Substitutions in a nanobody designed against a putative iron-only hydrogenase system regulator

The target is a putative iron-only hydrogenase system regulator from bacteria.

Target sequence: MNNRIGVVGIVIEDSQQVDKINDILHVHAGVIAGRMGIPHPNGRDVNVISIVVDGTTDDIGSLTGKLGVLNGVSVKSALSKKTY

Starting nanobody, numbered sequentially rather than by an antibody scheme: QVQLVESGGGLVQAGGSLRLSCAASGSSVSRLDVGWYRQAPGKQRELVAVILLTGTPLYADSVEGRSTISSDNAKNTVYLQLSSLKPEDTAVYYCNAEKPAVTRDSESGNYWGQGTQVTVSS

The predicted pose of the binder on its target:
């Protein structure tokens, strides 16, 4: 199996995108091993979601690509160098 | 196996409109995320629009407000209507269908059409 394990950081500056973000995460739930979210850190008008991913580079890339088209949403990933 | 056949590309003047069609076989489009990517010469392939299997459409910023993605489940076909076309929309447009990994045990799939050229003249 050629899975990578890593984290995906999602920074949300347009709260109107939240429903679309949740739908994307729901559709890709098979590659998500965990989530953590912090609303309004330090009172700023921003939300941050960090997810732990476990999937192929294609499946993870599909997830991050869909998130990345959303206006006001920034996405970055860090993936393991080994596959599992 | 899912097969995808694109149609509707061509030469169009700036300000014009096109409707791209992606006819699928081998699976219902209602079980797939179906969308469109484009690649201009010398550039990386980029997502244009996708309709998730849940029915939610997503649009790249560059086409939001001037594009509509929709599905016709009876014809097993996904459409991308592009309007107010600009020369920078010139690219090969590829239909993509994905079977996402909804659960840990789901098999995923990723399928591509051969592409259709869209050329927008000024």
């Amino acid at each position: 199996m050629n899975n990578r394990i890593g984290v995906v950081g999602i920074v949300i500056e347009d709260s109107q995108q939240v429903d679309k973000i949740n739908d994307i995460l729901h559709v890709h739930a098979g590659v998500i091993a965990g989530r953590m979210g912090i609303p309004h850190p330090n009172g700023r008008d921003v939300n941050v979601i960090s997810i732990v991913v476990d999937g192929t580079t294609d499946d993870i890339g599909s997830l991050t690509g869909k998130l990345g088209v959303l206006n006001g949403v920034s996405v970055k990933s860090a993936l393991s160098k080994k596959t599992y | 196996q899912v097969q995808l056949v694109e149609s509707g590309g061509g030469l169009v003047q700036a300000g014009g409109s096109l409707r791209l069609s992606c006819a699928a076989s081998g699976s219902s489009v209602s079980r797939l995320d179906v969308g469109w990517y484009r690649q201009a010469p010398g550039k990386q392939r980029e997502l244009v629009a996708v309709i998730l299997l849940t029915g939610t459409p997503l649009y790249a910023d560059s086409v939001e407000g001037r594009s509509t993605i929709s599905s016709d489940n009876a014809k097993n076909t996904v459409y991308l209507q592009l309007s107010s076309l600009k020369p920078e929309d010139t690219a090969v447009y590829y239909c993509n269908a994905e079977k996402p990994a909804v659960t840990r045990d789901s098999e995923s799939g990723n399928y591509w059409g051969q592409g259709t050229q869209v050329t927008v003249s000024s």

Nothing here is measured in the laboratory; all structures and effects on binding are computed predictions.

Trial 1 makes the substitution Asp105→Asn in CDR3 of the starting design, which serves as the first baseline. What this does to predicted binding is essentially nothing. Neither side chain keeps up a contact with the target, so the lost charge probably has no partner to miss. Asp105 is retained.

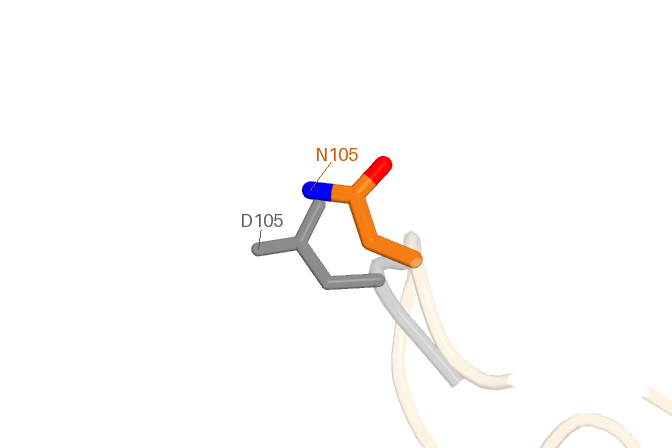
Asp105→Asn, with the old side chain in gray and the new one in orange; target residues, blue in close-ups, are too distant to appear here. Dashes in these pictures mark polar contacts in a single prediction; the text goes by what most predictions agree on, which may be fewer bonds.

Trial 2, Leu52→Val in CDR2, gives a large loss of predicted affinity. Leu52 rests against target Asp23 and Lys66, whereas the valine variant cannot be placed on the target with confidence. Valine is shorter and branches closer to the backbone, and may fail to fill the space between these helical residues. The baseline is unchanged.

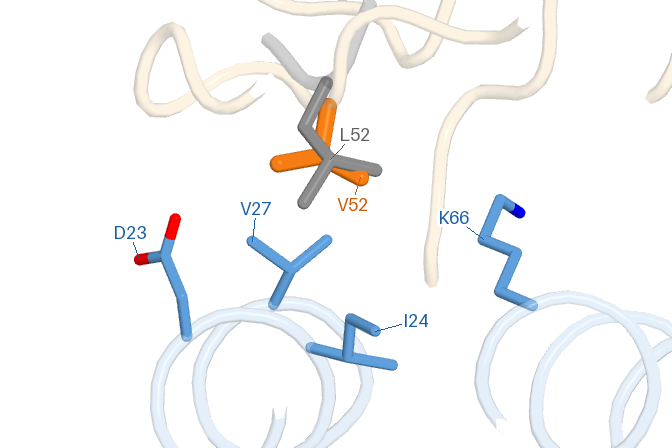
Leu52→Val, with target Asp23, Ile24, Val27 and Lys66.

Trial 3 sets Glu98→Ser in CDR3 against the baseline, and the advantage in predicted binding goes to the baseline. Glu98 forms a hydrogen bond to target Ser62 and a salt bridge with target Lys66; serine offers only a hydrogen bond to that lysine. New packing of binder Asp33 against target Lys66, and of binder Asp61 against target Asn71, does not compensate. The reach and charge of glutamate probably matter, and it stays.

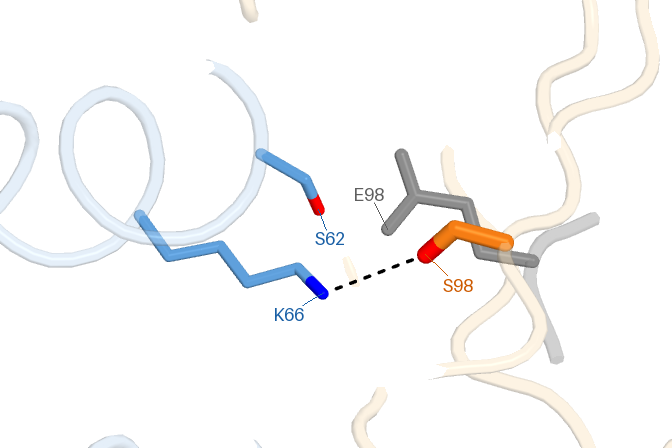
Glu98→Ser, with target Ser62 and Lys66.

In trial 4, Leu58→Tyr in CDR2 appears to impair modelled binding severely. Leu58 lies against target Lys20, Ile24 and Lys66, where the isoleucine and the lysines' methylene groups can provide a nonpolar seat. The tyrosine variant has no reliable binding geometry, suggesting that a long, rigid ring fits this seat poorly. Leu58 is kept.

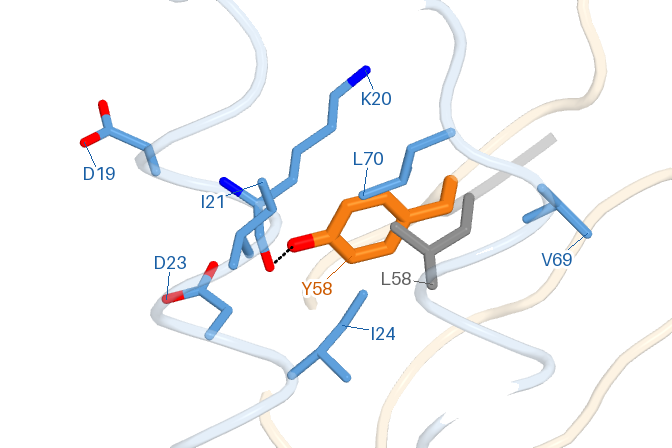
Leu58→Tyr, with surrounding target residues including Lys20, Asp23, Ile24, Val69 and Leu70.

With Asp33→Gly in CDR1, trial 5, predicted affinity falls sharply. Asp33 forms a salt bridge with target Lys66, and with glycine the model finds no convincing complex. Glycine removes both charge and volume and also loosens the backbone, so this trial does not show which change matters. The substitution is dropped.

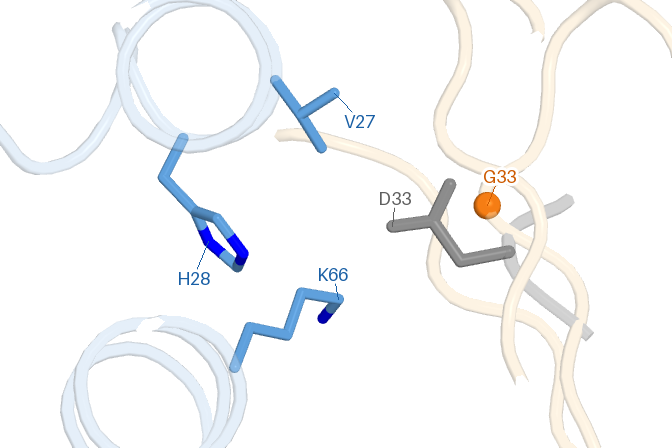
Asp33→Gly, with target Val27, His28 and Lys66.

Trial 6 introduces Leu53→Tyr in CDR2. Its effect on predicted binding, relative to the baseline, is to improve it. Leu53 has no persistent contact with the target, whereas Tyr53 hydrogen-bonds to target His26 and lies against target Val27. The larger side chain seems to reach a patch of helix that leucine leaves uncovered. This variant becomes the baseline.

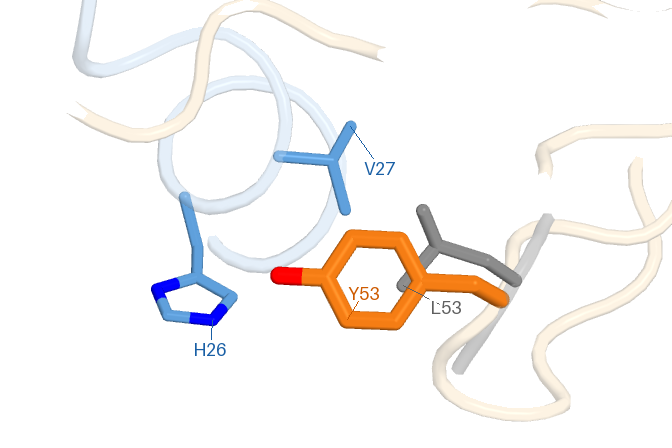
Leu53→Tyr, with target His26 and Val27.

Trial 7, Asp33→Asn in CDR1, yields a gain in predicted affinity. The salt bridge to target Lys66 disappears, and Asn33 only grazes target Val27. The hydrogen bond from binder Tyr53 to target His26 is also lost, as is the backbone hydrogen bond between binder Val102 and target Gly30. These contacts do not explain the gain. Taken with the glycine result, it suggests that a side chain of this size matters more than its negative charge. Asn33 joins Tyr53 in the baseline.

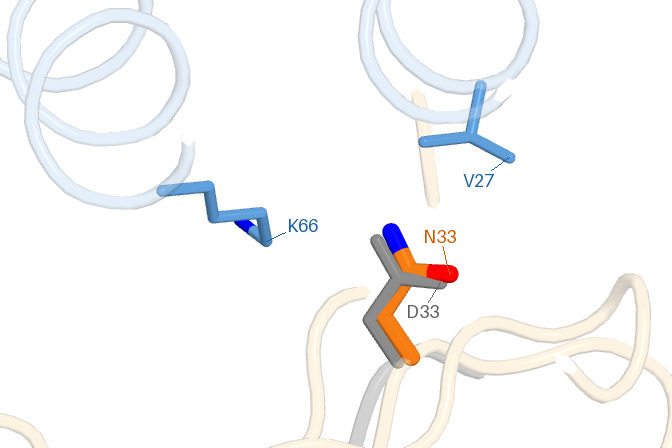
Asp33→Asn, with target Val27 and Lys66.

Trial 8 compares the CDR2 pair Leu52→Asp and Leu58→Pro with the baseline, and predicted binding favors the baseline by a wide margin. In the baseline, Leu52 contacts target Asp23, Ile24, Val27 and Lys66, and Leu58 contacts target Lys20, Ile24 and Lys66. The variant has no dependable placement. Aspartate would bring a negative charge onto nonpolar surface beside target Asp23, and proline could distort the binder backbone. Either may be responsible, and neither is carried forward.

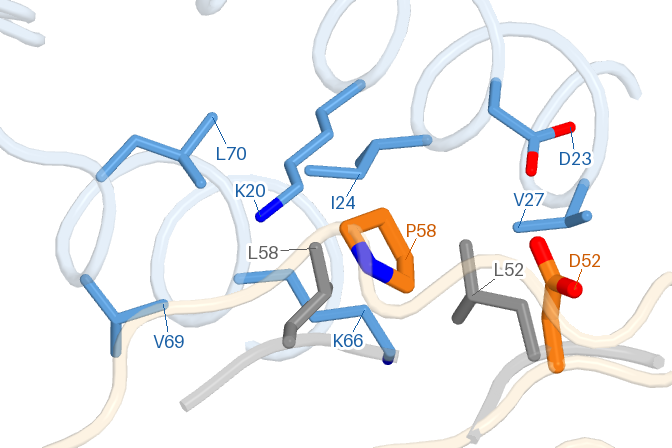
Leu52→Asp and Leu58→Pro, with the variant laid onto the earlier design's pose beside target Lys20, Asp23, Ile24, Val27 and Lys66.

In trial 9, Thr56→Val in CDR2 and Val102→Pro in CDR3 together appear to weaken modelled binding. Valine resembles threonine in shape but lacks its hydroxyl, and the hydrogen bond to target Asp23 gives way to simple packing. Binder Thr54 also loses its hydrogen bond and packing with that aspartate. Pro102 brushes target Gly30, much as Val102 brushes target Ala29 and Gly30. The loss of polar partners for the aspartate is a plausible cause, although the substitutions are not separated. Both are discarded.

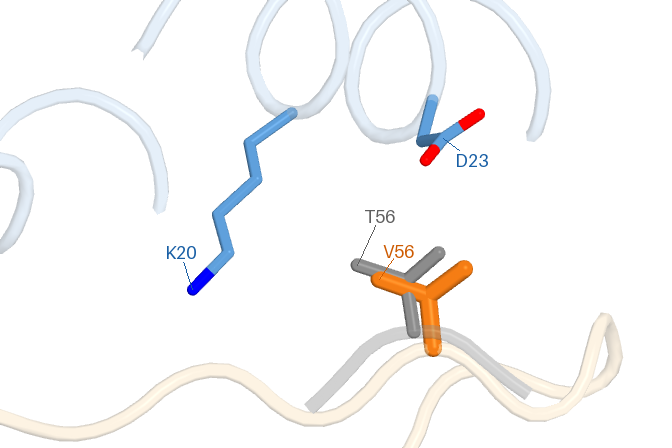
Thr56→Val, with target Lys20 and Asp23.

With Asn33→Lys in CDR1, trial 10, computed affinity drops steeply. The light contact of Asn33 with target Val27 gives way to a complex too uncertain to interpret. A long, positive side chain may crowd the site or repel target Lys66, the partner of the original aspartate. Asn33 remains.

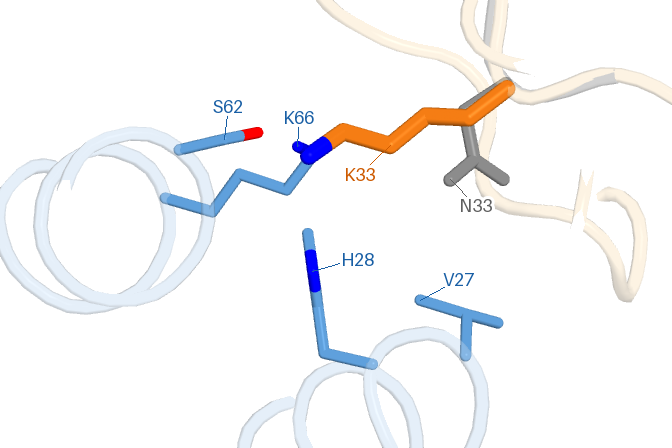
Asn33→Lys, with the variant laid onto the earlier design's pose beside target Val27, His28, Ser62 and Lys66.

Trial 11 combines Thr56→Asn in CDR2 with Arg104→Ser in CDR3. What the pair does to predicted binding is reduce it greatly. Asn56 preserves the hydrogen bond to target Asp23 and adds packing there. Arg104 forms a salt bridge with Asp54 on a target strand, whereas Ser104 makes no lasting contact. Leaving that strand unengaged may be costly, but a poorer fit of asparagine cannot be excluded. The baseline stands.

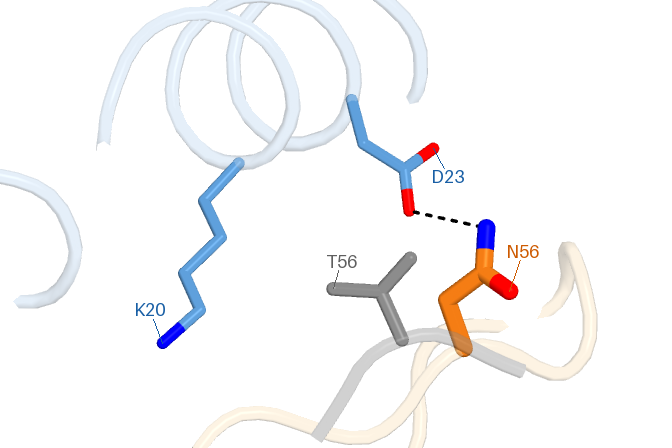
Thr56→Asn, with target Lys20 and Asp23.

Trial 12, Leu52→Phe with Thr54→Ile in CDR2, produces a large loss of predicted affinity. Phe52 retains the leucine's contacts with target Ile24, Val27 and Lys66, but not Asp23. Ile54 lies against target Asp23, His26 and Val27 but cannot supply the threonine's hydrogen bond to the aspartate. Nearby, binder Thr56 gains packing with target Asp23, and binder Leu58 exchanges target Ile24 for Val69. Added bulk and the missing hydroxyl could each contribute, and neither substitution is kept.

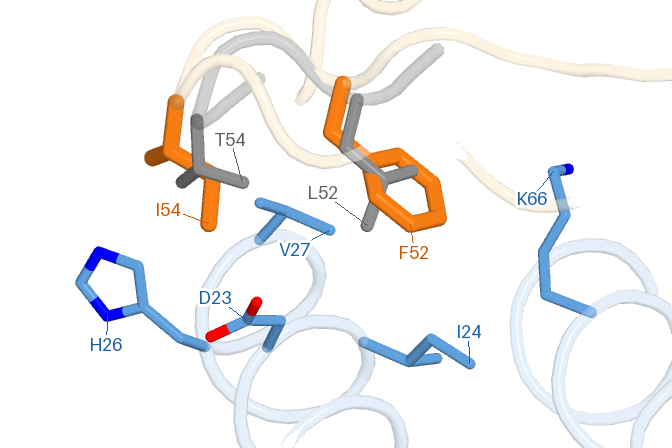
Leu52→Phe and Thr54→Ile, with target Asp23, Ile24, His26, Val27 and Lys66.

Trial 13 sets Thr54→Gln in CDR2 against the baseline, and the baseline has the advantage in predicted binding. Gln54 still rests against target Asp23, but its hydrogen bond now goes to that residue's backbone. Binder Thr56 gains packing with the same aspartate, while binder Val50 loses its packing with target Lys66. A short side chain with a hydroxyl seems better matched to this site than a long, flexible amide. Thr54 is retained.

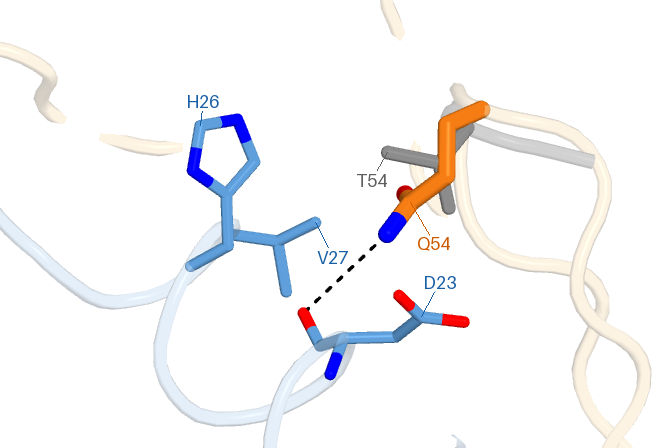
Thr54→Gln, with target Asp23, His26 and Val27.

In trial 14, Tyr53→Lys in CDR2 appears to impair computed binding. Both side chains lie against target Val27, so the contacts alone do not account for the difference. A flat ring may cover the valine better than a flexible, charged chain does. The baseline keeps Tyr53.

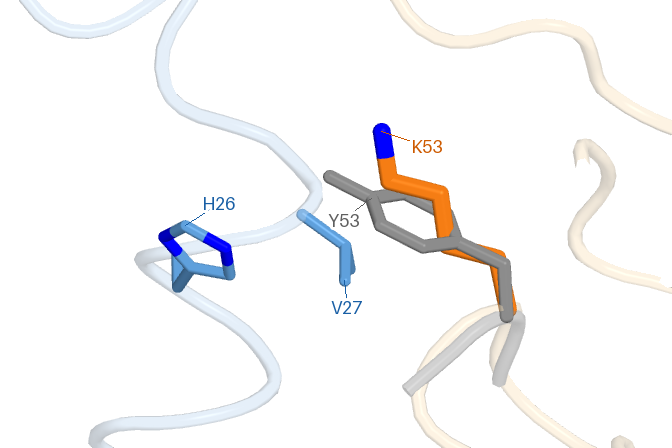
Tyr53→Lys, with target His26 and Val27.

With Tyr59→Arg in CDR2 and Glu98→Lys in CDR3, trial 15, predicted affinity falls far below the baseline. The nanobody adopts a different pose. The bonds from Glu98 to target Ser62 and Lys66 are gone, and Lys98 merely skims target Gly68. Arg59 loses the tyrosine's faint contact with target Val69. Charge reversal opposite target Lys66 is a likely contributor, though it is not tested alone. Both substitutions are dropped.

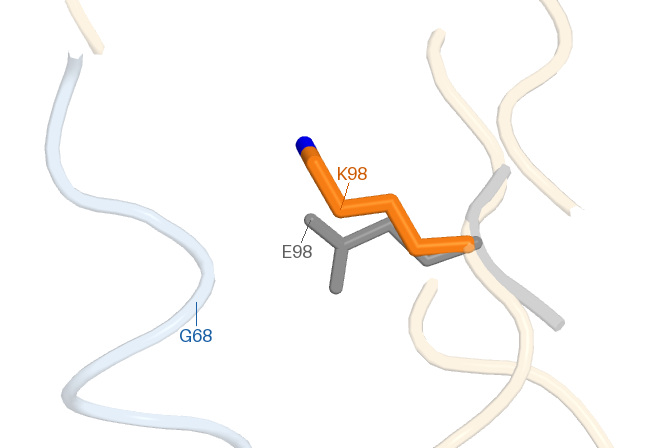
Glu98→Lys, with the old binder laid onto the new pose beside target Gly68.

Trial 16 makes the substitution Thr103→Asp in CDR3. Its effect on predicted binding is negligible. Thr103 only just reaches target Gly30, and Asp103 has no stable contact, consistent with a position that contributes little. The baseline is unchanged.

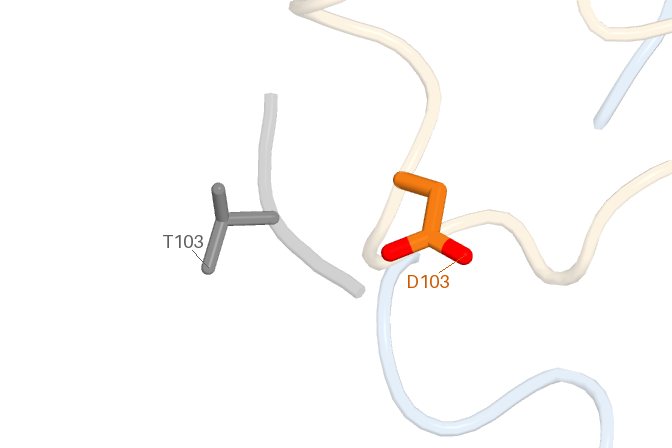
Thr103→Asp, with the old binder laid onto the new pose and no target residue near enough to be drawn.

Trial 17, Tyr59→Met in CDR2, gives approximate parity in predicted affinity. Methionine, like tyrosine, makes only glancing contact with target Val69. The backbone hydrogen bond between binder Val102 and target Gly30 returns, without evident benefit. Tyr59 stays.

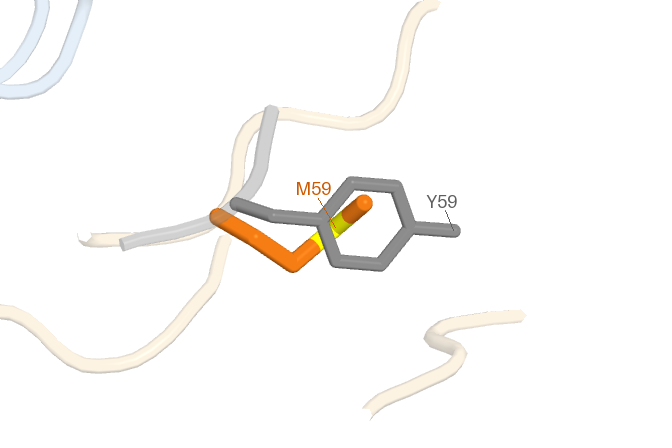
Tyr59→Met, with no target residue near enough to be drawn.

Trial 18 compares the CDR3 pair Val102→Lys and Arg104→Pro with the baseline, and the advantage in predicted binding goes to the variant. Lys102 is peripheral, as the valine is, and only brushes target Gly30. At position 104, the salt bridge with target Asp54 is replaced by proline packing against that residue and a backbone hydrogen bond to target Asn3. Proline may hold the loop in a shape that suits these strand residues, but the gain cannot be assigned to either substitution alone. Both enter the baseline.

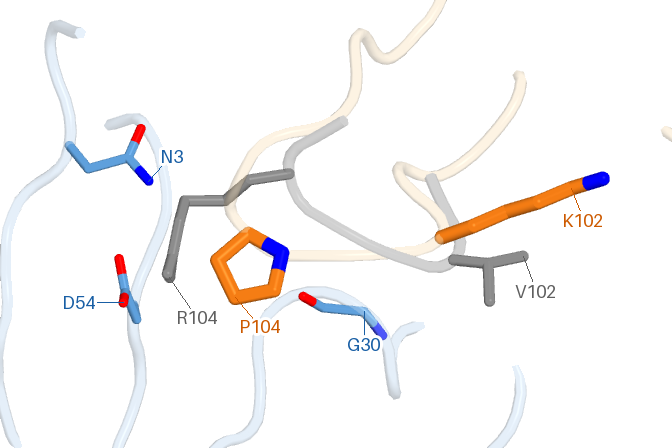
Arg104→Pro and Val102→Lys, with target Asn3, Gly30 and Asp54.

With Val50→Ile in CDR2, trial 19, predicted affinity stays about where it was. Both residues sit against target Lys66, and the additional carbon seems to be accommodated without finding a new partner. Val50 is retained.

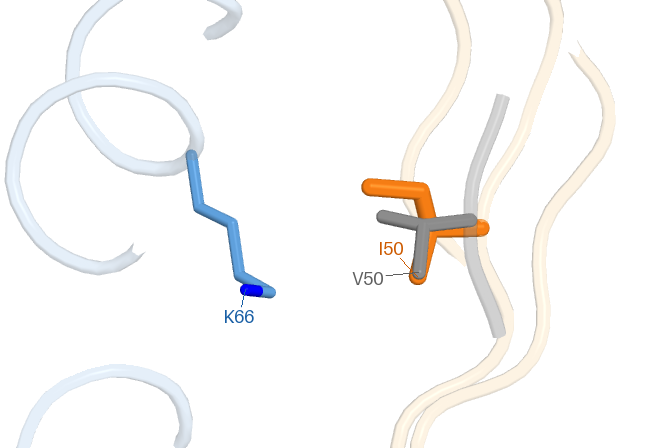
Val50→Ile, with target Lys66.

The best design overall is the variant from trial 18, which carries Asp33→Asn, Leu53→Tyr, Val102→Lys and Arg104→Pro. It is predicted to bind far better than the starting nanobody, and its interface is modelled with confidence.

Final sequence: QVQLVESGGGLVQAGGSLRLSCAASGSSVSRLNVGWYRQAPGKQRELVAVILYTGTPLYADSVEGRSTISSDNAKNTVYLQLSSLKPEDTAVYYCNAEKPAKTPDSESGNYWGQGTQVTVSS

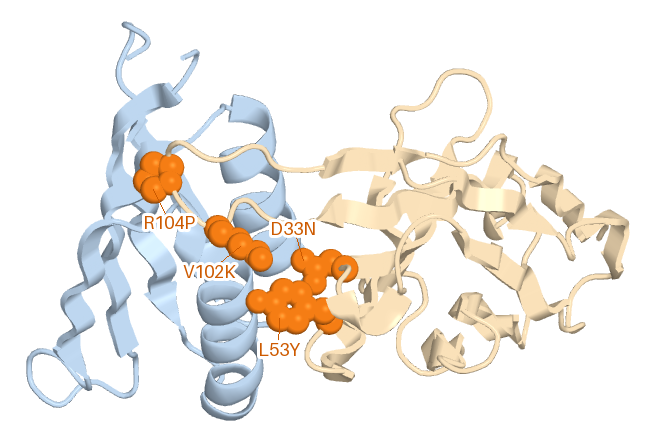
The whole final complex, with the target in pale blue, the binder in pale orange and the side chains that differ from the start as orange spheres.

Against this target, the predictions favor a binder whose CDR2 covers the helical surface formed by target Lys20, Asp23, Ile24, Val27 and Lys66. Leucine is preferred at binder positions 52 and 58, and every variant that replaces either fares much worse. Tyrosine at 53, against target Val27, does better than leucine or lysine, while valine and isoleucine serve about equally at 50. Framework Leu47, which is not varied, extends the nonpolar contact to target Val69.

Around this core, the predictions favor short hydroxyl side chains at binder positions 54 and 56, facing target Asp23, and glutamate at 98, reaching target Ser62 and Lys66. Position 33 does best with the compact, neutral asparagine. In CDR3, Pro104 against target Asn3 and Asp54 is favored in combination with binder Lys102. Hydrogen bonds from binder Asp61 to target Asn71 and from binder Ser108 to target Asp59 complete the modelled interface, although their importance is untested. Binder positions 59, 103 and 105 tolerate the single substitutions tried.

The predictions argue against changing the size of the central leucines, removing the hydroxyls that face target Asp23, shortening binder Glu98, or placing glycine at binder position 33. They also disfavor variants with lysine at 33 or 98, opposite target Lys66. A salt bridge is not in itself a reason to keep a residue, since the variants that give one up in trials 7 and 18 are both predicted to bind better.